# A minibinder against a Flavobacteriaceae 1,4-alpha-glucan branching enzyme

The starting design was a 63-residue minibinder with this sequence: SNEYFYPDEGGLMEVDEDEDYSPEVARDAAERVKRALERLYPNYSVELFRESPHFYVVVLRRR

Its target was a 1,4-alpha-glucan branching enzyme from Flavobacteriaceae, possibly a single domain of it: MNSDELKTTDNHTTIKNWVEARDGVPAMTEGIANTSMAGKMLRINFHNNKENLSNISWDVFFEIFDENNFQLLYDDRTIDGKKSNYYQFVKKGDL

The two are predicted to dock like this:
Amino acid sequence: MNSDELKTTDNHTTIKNWVEARDGVPAMTEGIANTSMAGKMLRINFHNNKENLSNISWDVFFEIFDENNFQLLYDDRTIDGKKSNYYQFVKKGDL
Amino acid sequence: SNEYFYPDEGGLMEVDEDEDYSPEVARDAAERVKRALERLYPNYSVELFRESPHFYVVVLRRR
């Protein structure tokens, strides 16, 4: 994998460092109804005001993240002097 | 089974770049997502569709 490709990680420290370097905080969307929906509502809040987000602790974030077998797909590049905020949650293993 | 498949991931189907970036940066980001998913899920073909200059949809289809 070359340096231009998106990275993946499930390491909690790596995720925290990447998010916090971009002034992000862990969050969820509105409408959490039960544990089975929690993974679909997990977000990172970069303060762009495009969704109604409720901030959560890293402990809660990683509990949901791990329960859903997620890894973070993320862009670690700096483009034109600006760090990329691109990310996705993707499941580990075969879908 | 359905040949079209969207992974059940928060935000996975959305490649929505900051409007401060050019459409070319957004397209490049979406293409990198396609390649990453091809690596992660080798039993799937991955197609990319542009919905708008900054918004792409990724479709995975099991081989």

The binder laid its helix against the target. V33, A36 and L40 made nonpolar contacts across target L6, T8, L73 and Y86, while D28, R32, R35 and R39 formed salt bridges among target E5, D75 and R77. Several other side chains gathered around target L95.

All structures and binding effects here were computed from models, and none was measured. Each candidate was compared with the template, the best design up to that point. Residues belong to the binder unless marked as the target's.

## A29I

A29I was scored as a large gain in predicted binding. The helix alanine had made no lasting target contact, whereas isoleucine reached target Y86, probably covering more of the ring with nonpolar surface. The pose shifted, bringing V25 against target T78 and D28 against target I79, and parting R32 from the like charge of target R77. This candidate became the template.

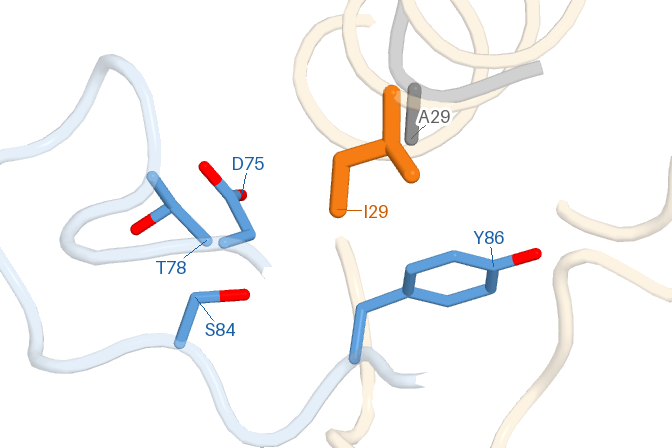
A29I near target D75, T78, S84 and Y86, with the old side chain gray, the new one orange and target residues blue. Here and below, any dashes link polar atoms that lie close in one sampled model; the text counts only contacts that most of the models share.

## D28R

Judged against the template, D28R had a far looser predicted hold. Arginine lost the aspartate's contact with target I79, and R32 again lay near target R77. The reversal may have crowded too much positive charge there.

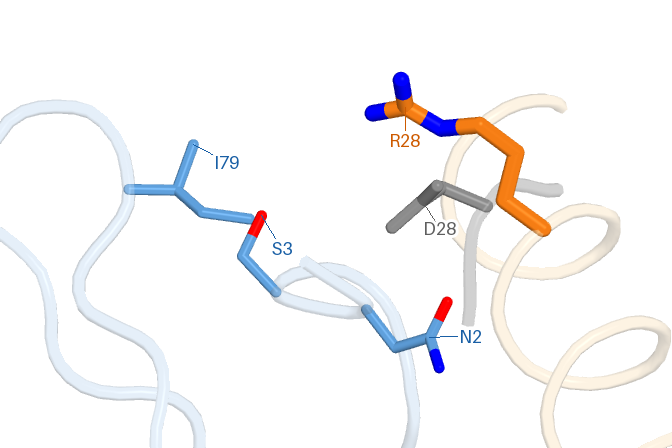
D28R with target N2, S3 and I79.

## M13L

The M13L candidate was expected to bind about as well as the template. This first-strand position traded contact with target Y86 for target Q88, apparently an even exchange, and methionine was retained.

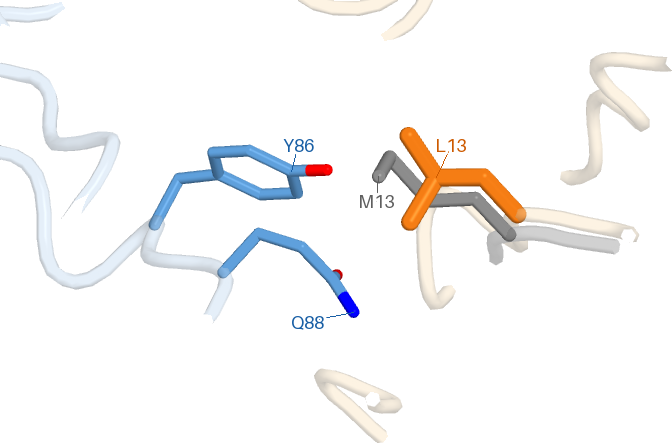
M13L with target Y86 and Q88.

## R32N

In predicted binding, R32N was a long step backward. Asparagine still touched target L6 and hydrogen-bonded to the backbone of target D4, but the salt bridge to target D75 was gone. A short, neutral amide seemed a poor replacement for that charge pair.

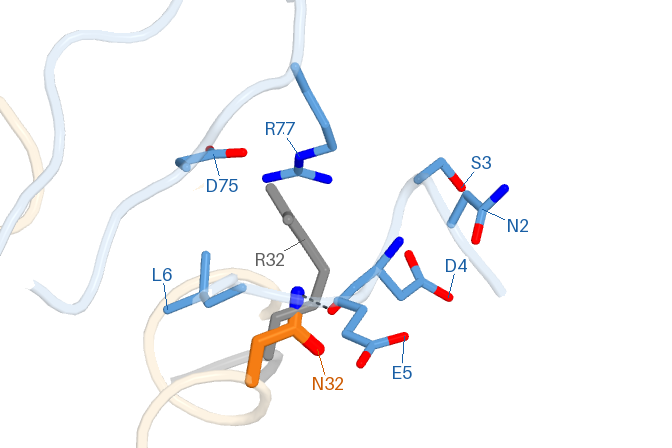
R32N with target D4, L6, D75 and R77.

## R32A

With R32A, the modelled binder appeared to bind less tightly. Alanine likewise kept target L6 and gave up target D75, again suggesting that the salt bridge mattered. The contacts did not clearly explain why it cost less than asparagine.

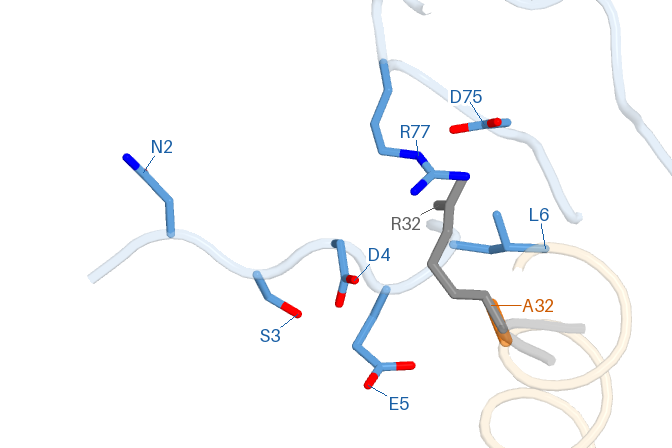
R32A with target L6, D75 and R77.

## F5L+L40N

Predicted binding after F5L+L40N was far worse than the template's. Loop residue F5 had only grazed the target, while leucine met target V90 and formed a backbone hydrogen bond with target K91. In the helix, N40 replaced packing against target T8 with a hydrogen bond. Lost nonpolar contact there was a plausible cause, although neither substitution was tested alone.

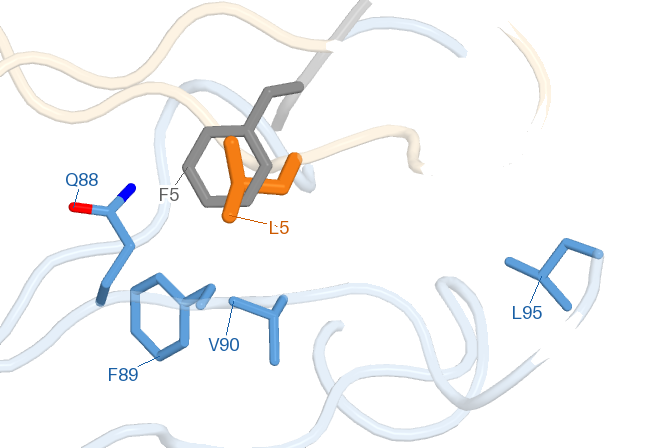
F5L with target Q88, F89, V90 and L95.

## D28Q+L40M

For D28Q+L40M, the computed verdict was a large loss. Methionine reached beyond target T8 to target Q71 and V90, but glutamine let go of target I79. In the shifted pose, R32 lost its salt bridge and approached target R77. The resemblance to D28R suggested a role for the missing negative charge, though methionine could have contributed.

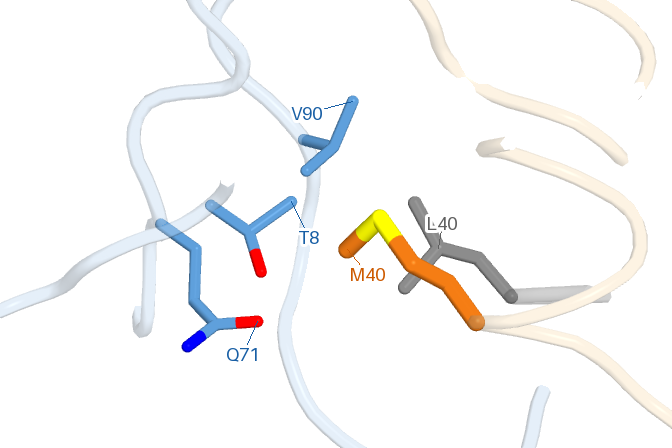
L40M with target T8, Q71 and V90.

## Y6D+V59K

Y6D+V59K gave a firmer predicted hold than the template. Loop position 6 moved from target K40 to target K91, while position 59, in the third strand, had no stable target contact before or after. The binder resettled, losing contacts with target L95 and gaining a salt bridge from E3 to target K40. A more acidic loop may have suited these lysines, but the credit belonged to the pair, and both entered the template.

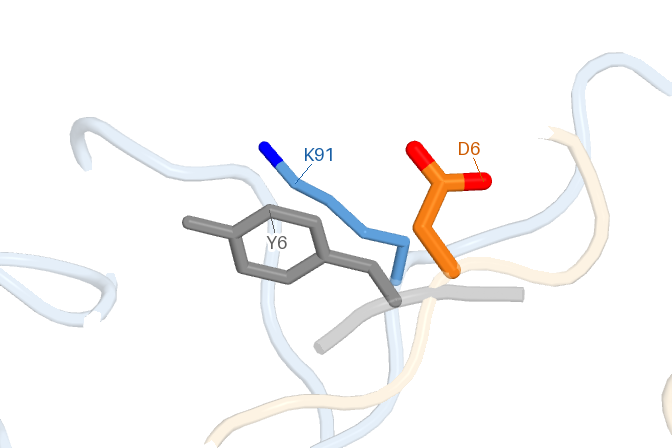
Y6D with target K91, the old binder laid onto the new pose.

## N2S

The N2S candidate was predicted to bind less avidly than the template. Asparagine had rested against target Y87 and hydrogen-bonded to its backbone. The shorter serine touched target R43 instead, and E3 lost target K40, suggesting that N2 helped position the amino-terminal loop.

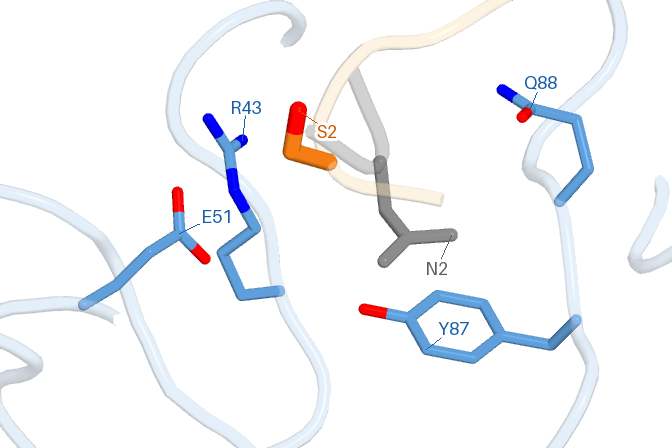
N2S with target R43, E51, Y87 and Q88.

## D6Y+E24D

D6Y+E24D was a step backward in computed binding. The restored tyrosine touched target K40, F70 and K91, but E3 lost its salt bridge to target K40. In the helix, the shortened acid at position 24 scarcely reached target I79, against which glutamate had rested. Either change could have been responsible.

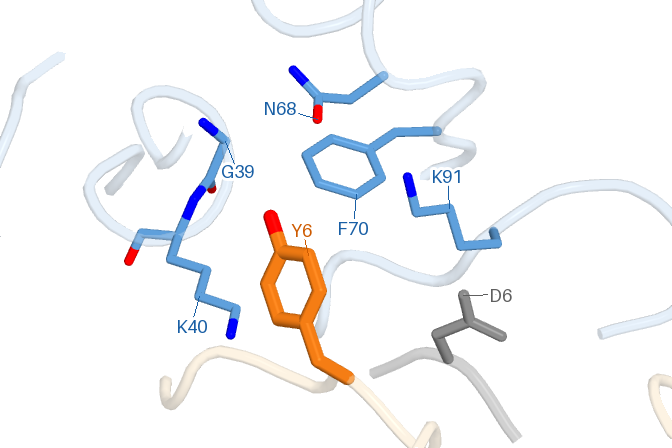
D6Y with target K40, F70 and K91.

## N43W

With N43W, the binder appeared to hold less tightly in the model. Neither side chain at this loop position engaged the target consistently. E3 lost target K40 and L40 lost target V90, so the cost seemed indirect, by a route the contacts did not reveal.

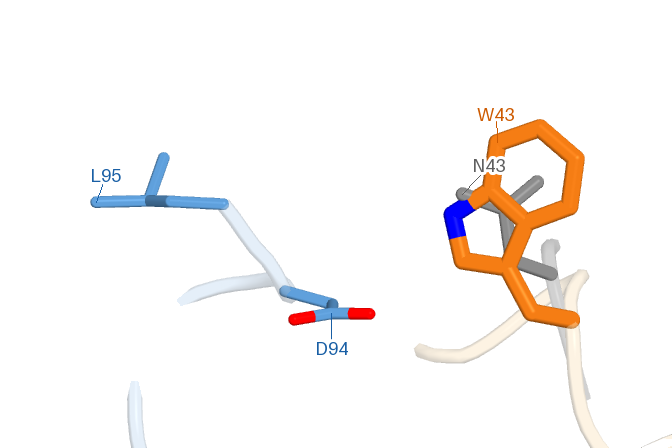
N43W with target D94 and L95.

## L40Q

Modelled binding after L40Q was worse than the template's. Leucine had nestled against target T8 and V90, whereas glutamine hydrogen-bonded to target T8 and Q71. Polar groups must shed water to make such bonds, which may be why they did not repay the lost packing.

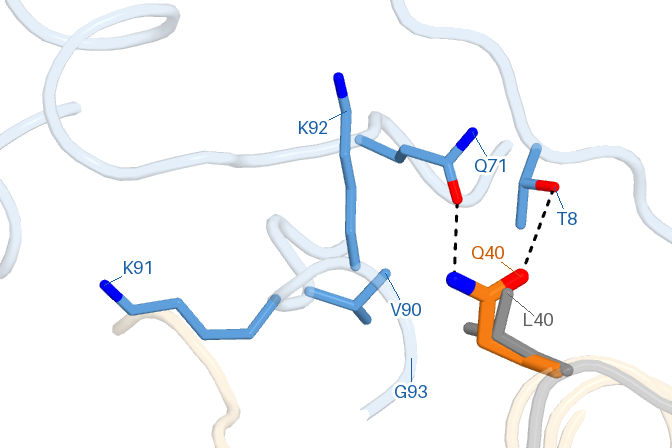
L40Q with target T8, Q71 and V90.

## Y4W

Y4W was scored as a predicted loss. Tryptophan kept the tyrosine's neighbours, target G39, K40, F70, F89 and K91, but E3 parted from target K40 and L40 from target V90. The larger ring may have fitted only at the expense of contacts elsewhere.

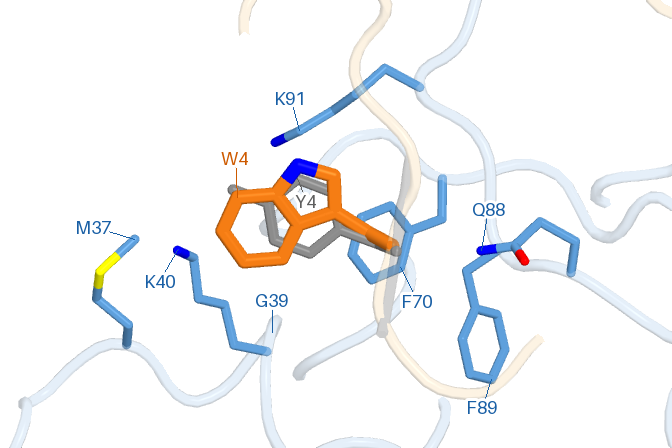
Y4W with target G39, K40, F70, F89 and K91.

## F5I

Against the template, the computed hold of F5I was looser. Isoleucine preserved the packing with target Q88 and V90 and the backbone hydrogen bonds to target F89 and K91. However, N2, E3 and M13 each lost an interaction, perhaps because a beta-branched side chain seated the loop differently.

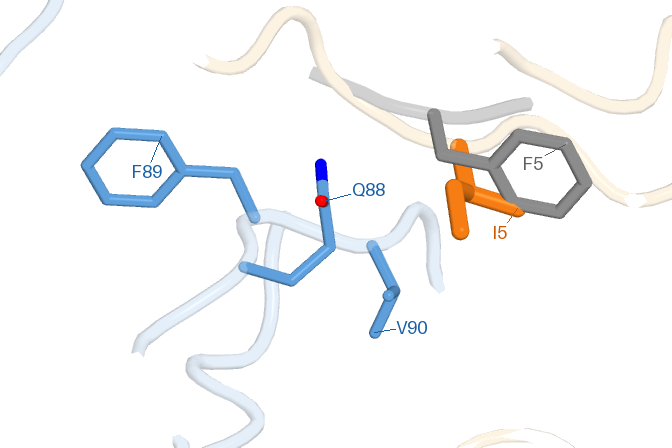
F5I with target Q88, F89 and V90.

## M13L on the later template

This time, M13L was expected to bind more avidly than the template. Methionine now already lay against target Q88, and leucine kept that partner, so the contacts alone did not explain the gain. The less flexible leucine may have suited the pose adopted after Y6D+V59K. It was carried forward.

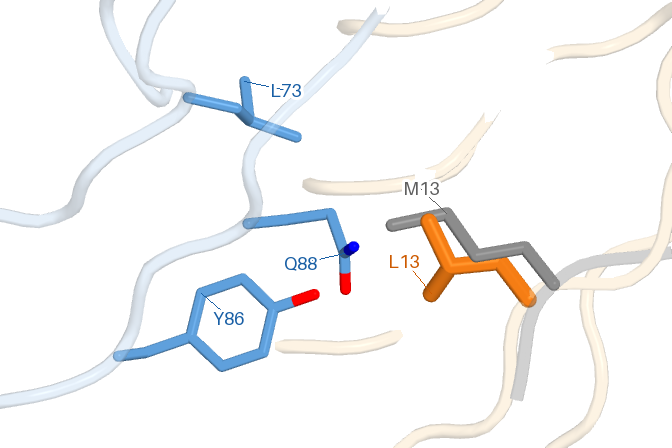
M13L with target L73, Y86 and Q88.

## N2S+V33P

In predicted binding, N2S+V33P was a major setback. N2 had engaged target Y87, and V33 target L6 and Y86, but this candidate could not be placed reliably, leaving its contacts unknown. N2S alone had been unfavorable earlier, and proline, which interrupts helical hydrogen bonding, probably added to the damage.

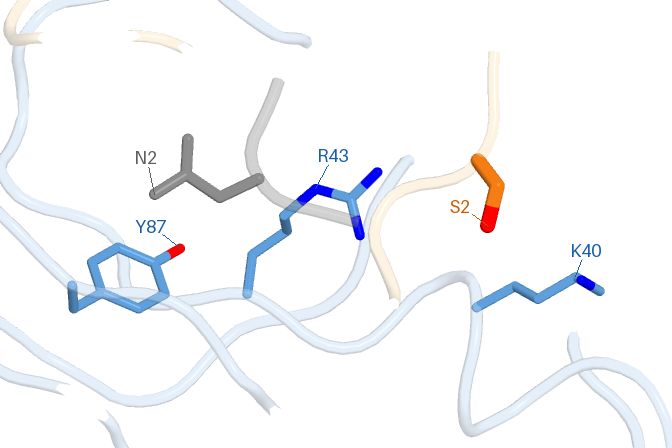
N2S with target K40, R43 and Y87, the candidate laid onto the earlier design's pose.

## L13A

Computed binding after L13A fell far below the template's. Alanine only brushed target Y86 and Q88, apparently too short to replace leucine's packing against the latter. E3 also lost target K40, and Y4 lost target F89.

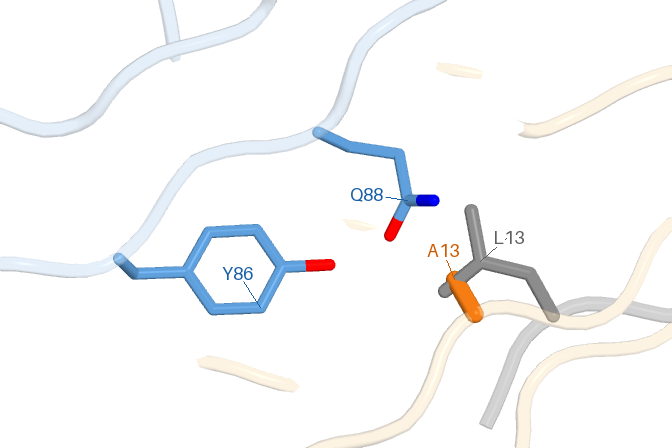
L13A with target Y86 and Q88.

## The final design

The best design carried Y6D+M13L+A29I+V59K. Its predicted binding was far better than that of the start, and its interface was modelled with confidence.

Final sequence: SNEYFDPDEGGLLEVDEDEDYSPEVARDIAERVKRALERLYPNYSVELFRESPHFYVVKLRRR

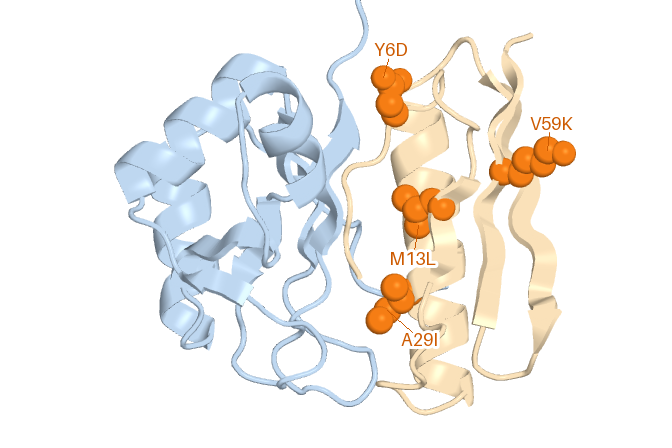
The final complex, with the target pale blue, the binder pale orange and side chains that differ from the start as orange spheres.

## What this target wants from a binder

Along the helix, the predictions favored nonpolar side chains: isoleucine at position 29 against target Y86 and leucine at 40 against target T8 and V90, with V33 between them on target L6 and Y86. They also favored arginine at 32, paired with target D75, and aspartate at 28, beside target I79.

In the amino-terminal loop, they favored asparagine at 2 for target Y87, tyrosine at 4 and phenylalanine at 5, whose backbone bonded to target F89 and K91. The best design presented acidic E3, D6 and E9 to target K40 and K91. In that pose, leucine was preferred at strand position 13, against target Q88.

The predictions argued against reversing the charge at 28, removing it at 32, placing a polar amide at 40, trimming position 2 to serine or 13 to alanine, and introducing tryptophan at 4 or 43. Proline within the helix was probably unfavorable too. New hydrogen bonds did not make up for a lost salt bridge or lost nonpolar packing, and the value of a substitution could depend on the template that received it.